Substitutions in a minibinder against a bacterial DUF1353 protein

The target is a bacterial DUF1353 domain-containing protein.

Target sequence: MKCIEYKGGFKYQLQKQYLTETEILPDQPVVKHKSFISLDVNGMMVIEIGYAWDGPSGPTFDTLNFMRGSLVHDALYQLMREGVLDPIKFRKPADKLIRKMCIDDGMNPIRAWWVYSALRLMGKKAATPKDDPGVLHAPEGCPLSV

Starting minibinder sequence: QTTFRFRLSENFDPEITLSDDGQTVTMTGTLNGGEPQEKVYYLPEEDALTVEEVQEVVEELEEDARQ

Computed backbone of the complex, before any changes:
Amino acid sequence: MKCIEYKGGFKYQLQKQYLTETEILPDQPVVKHKSFISLDVNGMMVIEIGYAWDGPSGPTFDTLNFMRGSLVHDALYQLMREGVLDPIKFRKPADKLIRKMCIDDGMNPIRAWWVYSALRLMGKKAATPKDDPGVLHAPEGCPLSV
Amino acid sequence: QTTFRFRLSENFDPEITLSDDGQTVTMTGTLNGGEPQEKVYYLPEEDALTVEEVQEVVEELEEDARQ
């Protein structure tokens, strides 16, 4: 399937389950990681309805030919940040995949090369585990101590 | 600044330019001698790149292009 369905806003959010082959073969199957992302040992990725991502960076990069690749790439990088995929082994294949998916969706090959090259030069930090941003509380008025 | 020129295909000769402090990366490319396209990236000091790091990535990108 080469099409996704999503909503725009301050973040994009997947409105229908998406399945794609990735050729990224984990040592162990990933089953609904944090309820959204599965990746089997044959490289089939499933992303569940409700998965949210920021899309490509900047408004000039939020073109339709970039959205599908950015969804899958964000999901793979999230697995790397959460320690589920080893970024030493899988970051480069993930970066190659977004380049291929963007080109398949009609992106200018020069722009796709820039995306790929930028990720190779500067993407390591985005795939590195980070501190949890914390739990947000609702309804209104739930204070933070200290 | 240091400029890295490399060939990805017969009709695409991109450049990467790294500032002396390693915090500004400029990526420029043309297709078939057309109008150059340019993207500039700004990095915080802790993420600054060295000439050696960029050279390694340039070699990687050239190897990838041969496939």
């Amino acid at each position: 399937m080469k099409c996704i369905e999503y909503k725009g806003g301050f973040k994009y959010q997947l409105q229908k389950q998406y399945l794609t082959e990735t050729e990224i073969l984990p040592d162990q199957p990933v089953v609904k990681h944090k309820s959204f992302i599965s990746l089997d040992v044959n490289g089939m990725m499933v992303i569940e309805i409700g998965y949210a991502w920021d899309g490509p960076s900047g408004p000039t990069f939020d073109t339709l030919n970039f959205m599908r690749g950015s969804l899958v790439h964000d999901a793979l990088y999230q697995l790397m940040r959460e320690g589920v995929l080893d970024p030493i082994k899988f970051r480069k294949p993930a970066d190659k995949l977004i380049r291929k998916m963007c080109i398949d969706d009609g992106m200018n090959p020069i722009r796709a090369w820039w995306v790929y090259s930028a990720l190779r030069l500067m993407g390591k930090k985005a795939a590195t585990p980070k501190d949890d941003p914390g739990v947000l509380h609702a309804p209104e008025g739930c204070p933070l101590s200290v | 600044q240091t400029t890295f020129r490399f060939r990805l295909s017969e009709n695409f000769d991109p450049e990467i330019t790294l500032s002396d402090d390693g915090q500004t990366v400029t990526m420029t490319g043309t297709l078939n001698g057309g109008e150059p396209q340019e993207k500039v990236y700004y990095l915080p000091e802790e993420d600054a790149l060295t000439v050696e790091e960029v050279q390694e990535v340039v070699e990687e990108l050239e190897e990838d292009a041969r496939q």

All structures and outcomes here are computed rather than measured, with each substitution's effect inferred from how a structure prediction rates the interface.

The first variant, Glu46Leu, is predicted to impair binding severely. Glu46 lies in a binder loop and only grazes the target's Lys125, yet with leucine there the binder cannot be placed reliably. Losing a negative charge near the lysine may matter, but so slight a contact does not explain so large an effect.

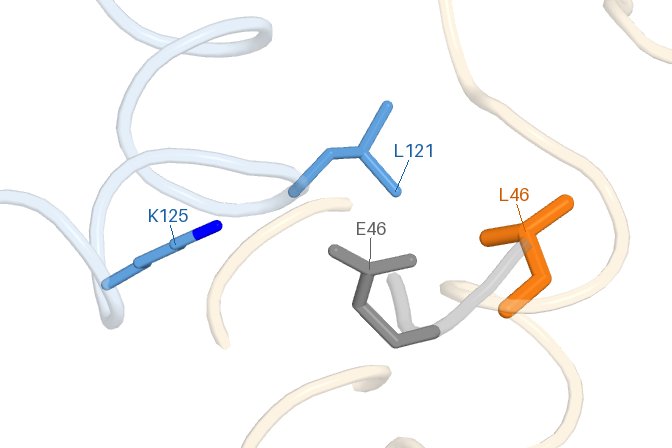
Glu46Leu, with the variant laid onto the earlier design's pose, showing the old side chain in gray, the new one in orange and the target's Leu121 and Lys125 in blue. Here and below, any dashes link polar atoms that lie close in one sampled model; a bond that most other predictions lack is treated as absent in the text.

Met27Leu, in the binder's third strand, leaves computed binding about level and is not kept. Methionine lies against the target's Trp114, Ser117 and Ala118, whereas the shorter, branched leucine reaches only Trp114. Keeping a hydrophobic group against that tryptophan may be sufficient.

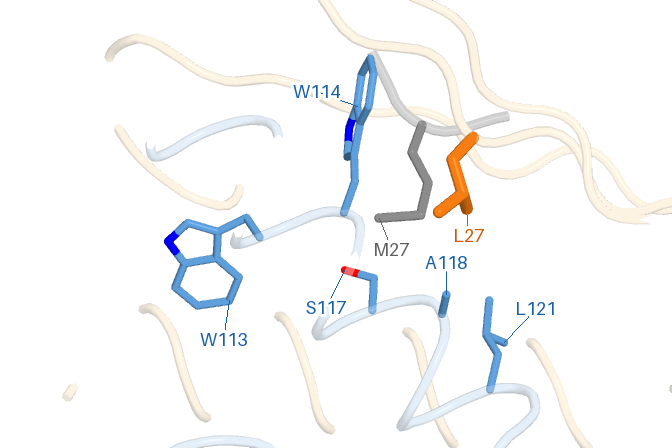
Met27Leu beside the target's Trp113, Trp114, Ser117, Ala118 and Leu121.

Glu60Lys, in the binder's helix, is disfavored by the calculation. The glutamate rests against the target's Lys92 and forms salt bridges with Lys92 and Arg120, while the variant has no dependable pose. Charge reversal probably turns attraction to this basic patch into repulsion.

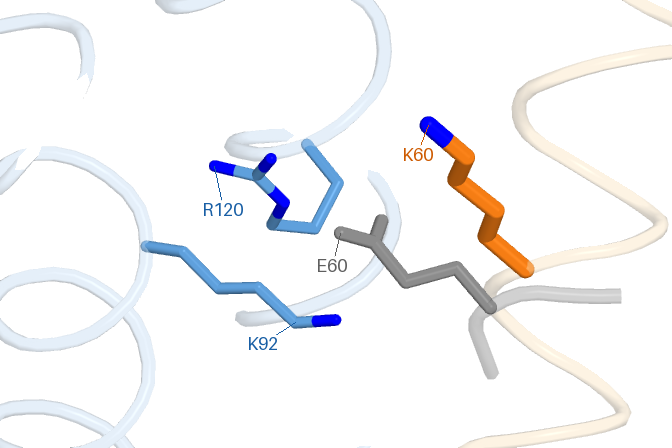
Glu60Lys with the target's Lys92 and Arg120.

With Glu46Trp, computed binding goes down sharply. The loop glutamate's marginal contact with the target's Lys125 again gives way to an uncertain complex. Since leucine and tryptophan differ greatly in shape, the shared problem may be the exchange of a charged, readily solvated group for a hydrophobic one.

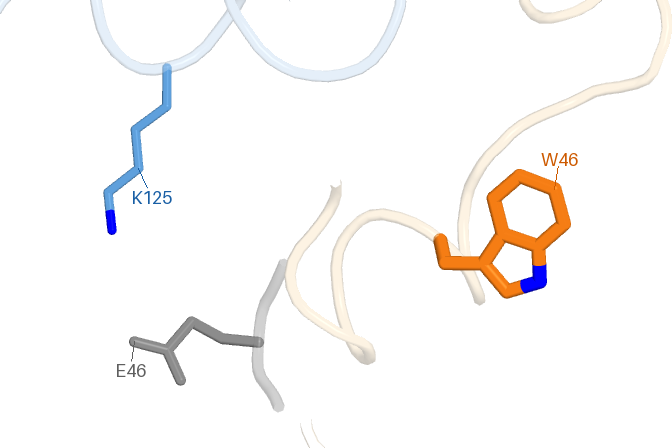
Glu46Trp, with the variant laid onto the earlier design's pose, near the target's Lys125.

The predicted effect of Asp64Phe is strongly negative. This aspartate in the binder's helix makes a salt bridge to the target's Lys92 and a hydrogen bond to its Tyr116. A phenyl ring can supply neither, which may be why the prediction no longer settles on a binding mode.

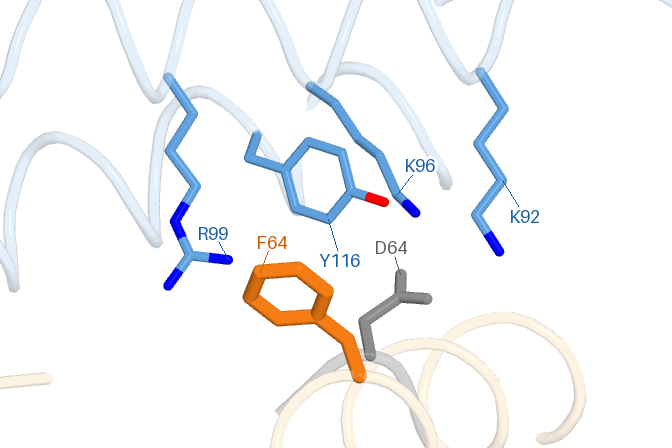
Asp64Phe, with the variant laid onto the earlier design's pose, among the target's Lys92, Lys96, Arg99 and Tyr116.

Val57Met, also in the helix, is predicted to impair binding. Valine sits against the target's Arg120 and Leu121, and the variant's placement is too uncertain to assign new contacts. The site may suit a compact side chain better than a long, flexible one. The starting design is still the incumbent.

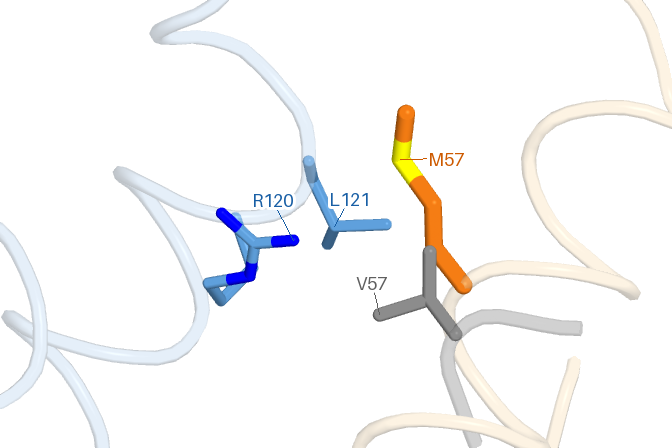
Val57Met next to the target's Arg120 and Leu121.

Glu38Pro, in the fourth strand, is predicted to improve binding, and this variant becomes the incumbent. The glutamate only brushes the target's Trp114, and proline makes no consistent contact. Elsewhere, Trp114 gains packing from the binder's Pro14 and loses it from the binder's Gln37. Proline restricts the backbone and may adjust how the sheet meets the target, but the contacts offer no clear explanation.

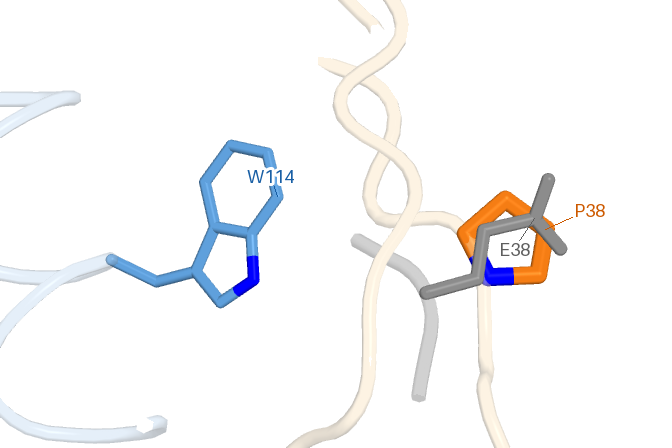
Glu38Pro with the target's Trp114.

Gly33Ser makes no appreciable difference to predicted binding, so the incumbent stands. The loop glycine has no persistent partner on the target, and serine only just reaches the target's Asn108, apparently too lightly to matter.

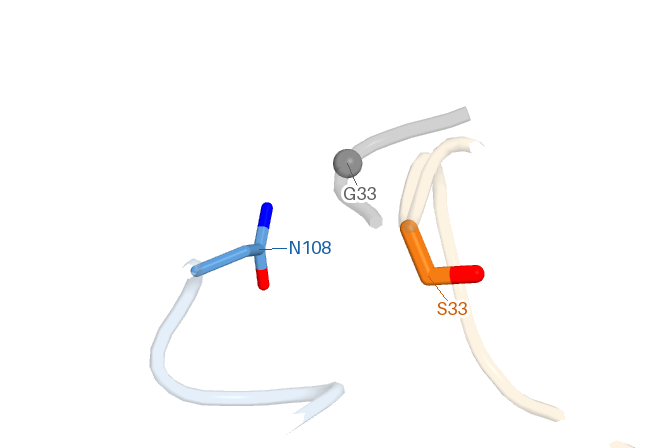
Gly33Ser near the target's Asn108.

Computed binding goes down with Phe12Ala, in the second strand. Phenylalanine covers the target's Ile110 and Trp113, while alanine keeps only the Ile110 contact. The likely cost is the nonpolar surface that the ring buries against the tryptophan.

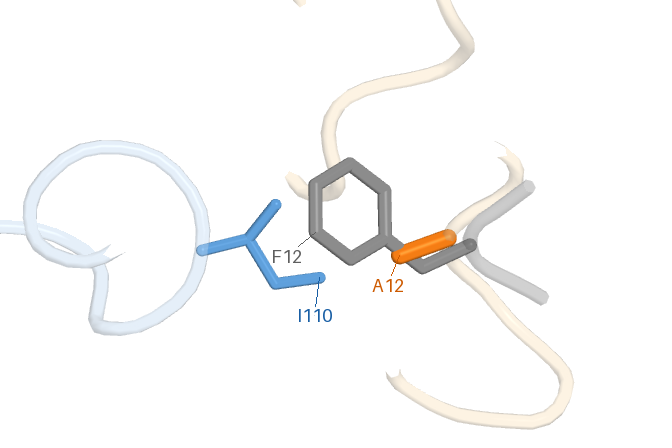
Phe12Ala, with the old binder laid onto the new pose, beside the target's Ile110.

Pro14Val, on the same strand, is computed to be favorable and joins Glu38Pro in the incumbent. Proline lies against the target's Trp113 and Trp114, whereas valine merely skims Trp114, so the benefit seems indirect. The binder's Tyr41 gains a hydrogen bond to Trp114, and its Met27 and Leu61 reach the target's Leu121 and Arg120 respectively, although its Phe6 and Phe12 leave Trp113. Valine suits a strand and restores the backbone NH that proline lacks, which may let the sheet settle differently.

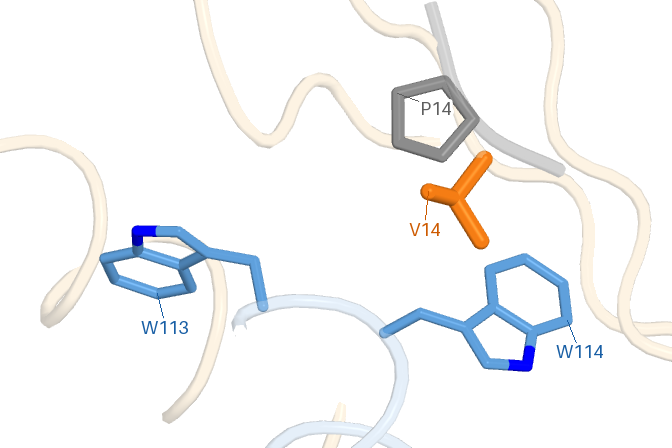
Pro14Val with the target's Trp113 and Trp114.

The predicted effect of Asp47Lys is neutral, and the aspartate stays. Either loop residue lies against the target's Lys125, and the variant adds a backbone hydrogen bond between the binder's Glu46 and that lysine. Asp47 forms a salt bridge with Lys125 in the starting design but not in this incumbent, which may explain why reversal is tolerated.

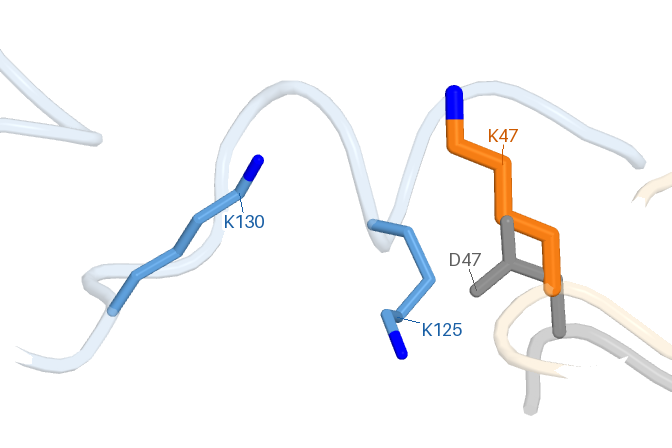
Asp47Lys near the target's Lys125 and Lys130.

Leu61Gln, in the helix, is strongly favored by the calculation and is carried into the incumbent. Leucine presses against the target's Tyr116, Ser117 and Arg120. Glutamine keeps the Tyr116 packing and hydrogen bonds to the target's Trp113 and Ser117, so its amide plausibly satisfies polar groups that leucine could only cover. The sheet's contacts shift as well. The binder's Phe12 and Val14 now meet Trp113, and Phe12 trades the target's Trp114 for its Pro109. The binder's Ile16 and Val25 lose the target's Leu121 and Met122 respectively.

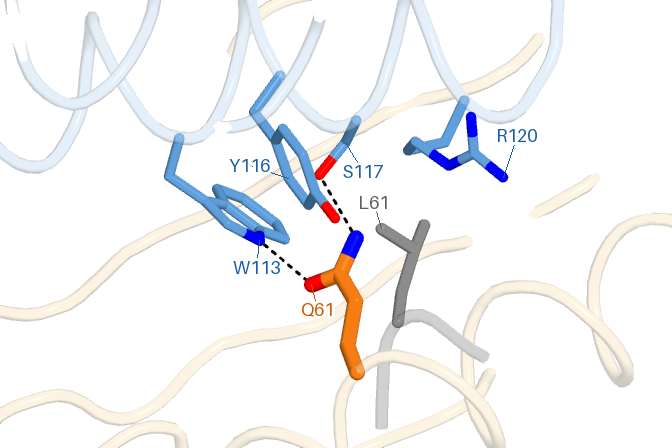
Leu61Gln among the target's Trp113, Tyr116, Ser117 and Arg120.

Phe12Tyr sends computed binding down steeply. In the incumbent, phenylalanine nestles against the target's Pro109, Ile110 and Trp113, while tyrosine meets Ile110 and Trp114. The binder's Ile16 and Met27 also lose Trp113, and Met27 loses its backbone hydrogen bond to Trp114. The added hydroxyl may fit poorly in this nonpolar site, displacing the ring and disturbing its neighbors.

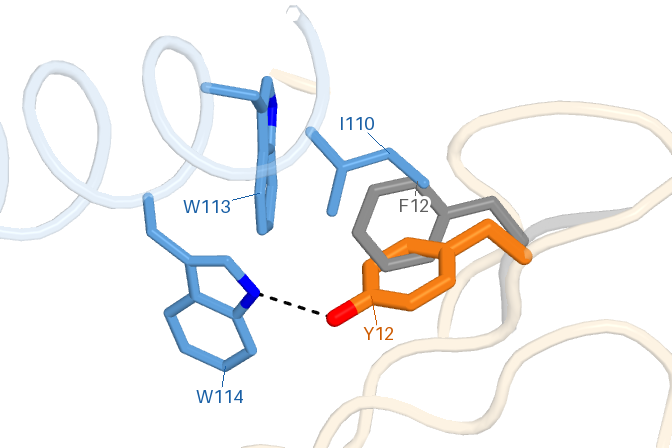
Phe12Tyr, with the old binder laid onto the new pose, beside the target's Ile110, Trp113 and Trp114.

Gln37Glu, in the fourth strand, is neither favored nor disfavored by the calculation and is not adopted. Glutamine touches the target's Ile110 and Trp114, and glutamate retains only Ile110. The added charge and reduced packing appear to have little net effect.

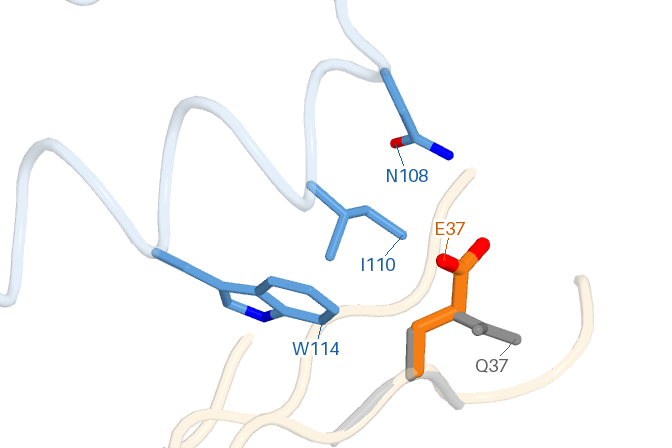
Gln37Glu with the target's Asn108, Ile110 and Trp114.

Met27Leu, repeated on the present incumbent, again leaves predicted binding essentially unchanged. Leucine preserves methionine's packing against the target's Trp113, Trp114 and Ser117, along with the backbone hydrogen bond to Trp114, but misses Ala118. The binder's Gln37 gains a backbone hydrogen bond to Trp114 as its Tyr41 loses a hydrogen bond to that residue, changes that may offset each other. Methionine is retained.

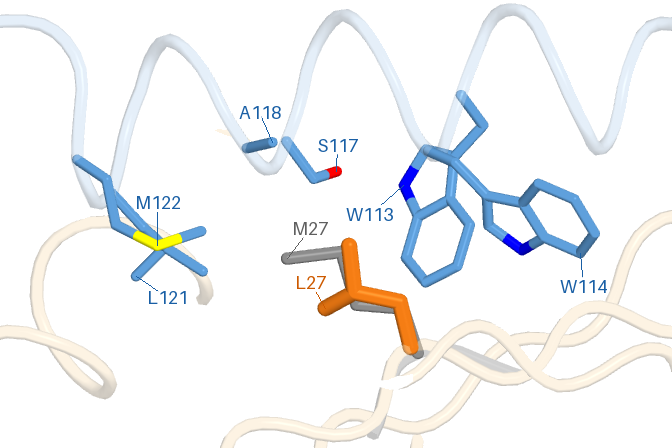
Met27Leu among the target's Trp113, Trp114, Ser117, Ala118, Leu121 and Met122.

Computed binding holds steady with Lys39Glu, and the incumbent is unchanged. Both side chains extend from the fourth strand to lie against the target's Trp114, and glutamate also reaches its Pro59. Tolerance of opposite charges suggests that the contact relies on the aliphatic part of the side chain.

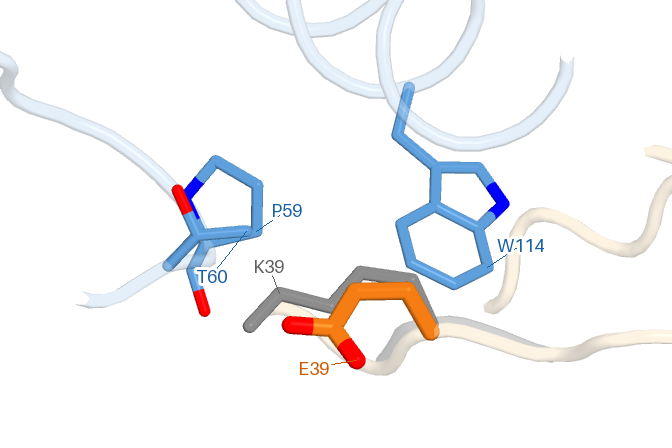
Lys39Glu beside the target's Pro59, Thr60 and Trp114.

Thr28Ile, in the third strand, has a negligible predicted effect and is set aside. Both residues are beta-branched and make only glancing contact with the target's Trp113, so the extra hydrophobic surface probably finds little to bury against.

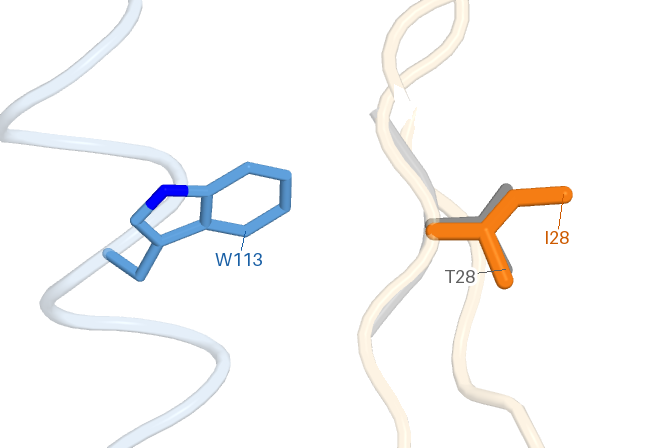
Thr28Ile near the target's Trp113.

Pro38Ser is computed to be neutral, and proline remains. Either residue just brushes the target's Trp114, and the variant adds a hydrogen bond from the binder's Gln37 to the target's Asn108. This weakens the idea that proline's rigidity explains the earlier gain. Removing glutamate may have mattered more, although the surrounding design has since changed.

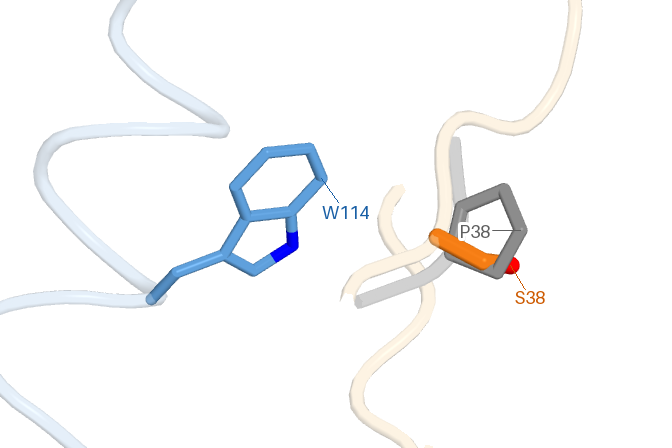
Pro38Ser with the target's Trp114.

With Tyr41Phe, in the fourth strand, predicted binding stays about the same, and tyrosine is kept. Both rings rest on the target's Ala118 and Met122, but phenylalanine cannot make tyrosine's hydrogen bond to the target backbone at Trp114. The ring therefore seems to contribute more than the hydroxyl.

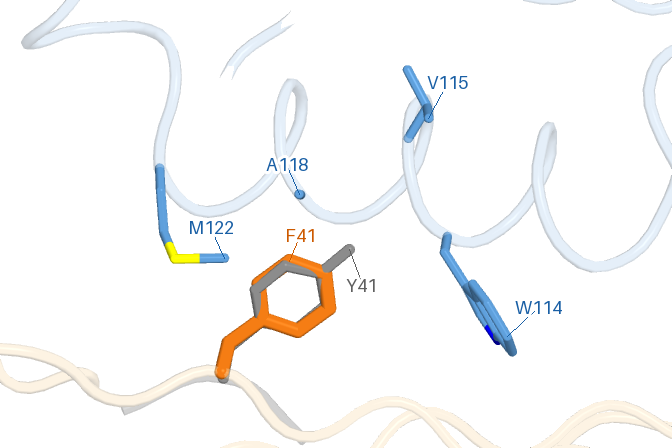
Tyr41Phe beside the target's Trp114, Val115, Ala118 and Met122.

The best design overall is Pro14Val+Glu38Pro+Leu61Gln. It is predicted to bind far better than the starting design, and its interface is modelled with confidence.

Final sequence: QTTFRFRLSENFDVEITLSDDGQTVTMTGTLNGGEPQPKVYYLPEEDALTVEEVQEVVEEQEEDARQ

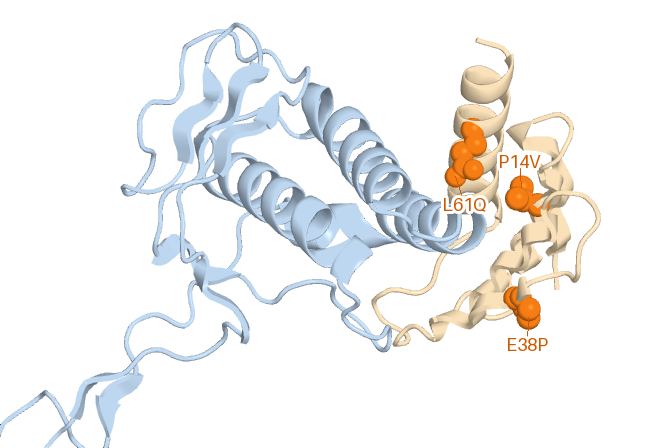
The whole final complex, with the target in pale blue, the binder in pale orange and the side chains of Pro14Val+Glu38Pro+Leu61Gln as orange spheres.

The predictions favor a binder that covers the target's helical stretch from Pro109 to Met122 with largely nonpolar side chains. Binder position 12 does best with phenylalanine, against the target's Pro109, Ile110 and Trp113, supported by the binder's Leu8, Val14, Ile16 and Leu31. Valine is preferred to proline at 14. Position 27 accepts methionine or leucine against the target's tryptophans, and position 41 accepts tyrosine or phenylalanine over its Ala118 and Met122. The binder's Leu43, Leu49, Val54 and Val57 complete the cover around the target's Leu121 and Met122. Within this surface, binder position 61 strongly favors glutamine over leucine, probably for its hydrogen bonds to the target's Trp113 and Ser117.

The calculations also favor acidic residues at binder positions 60 and 64, facing the target's Lys92, Lys96 and Arg120, and retention of the binder's Glu46, for reasons the contacts leave unclear. The charge changes tried at binder positions 37, 39 and 47 make little difference, as do the substitutions at 28 and 33, and either proline or serine serves at 38. What the predictions advise against in the binder is shrinking or hydroxylating Phe12, lengthening Val57 to methionine, reversing the charge of Glu60, and putting large hydrophobic residues in place of Glu46 or Asp64.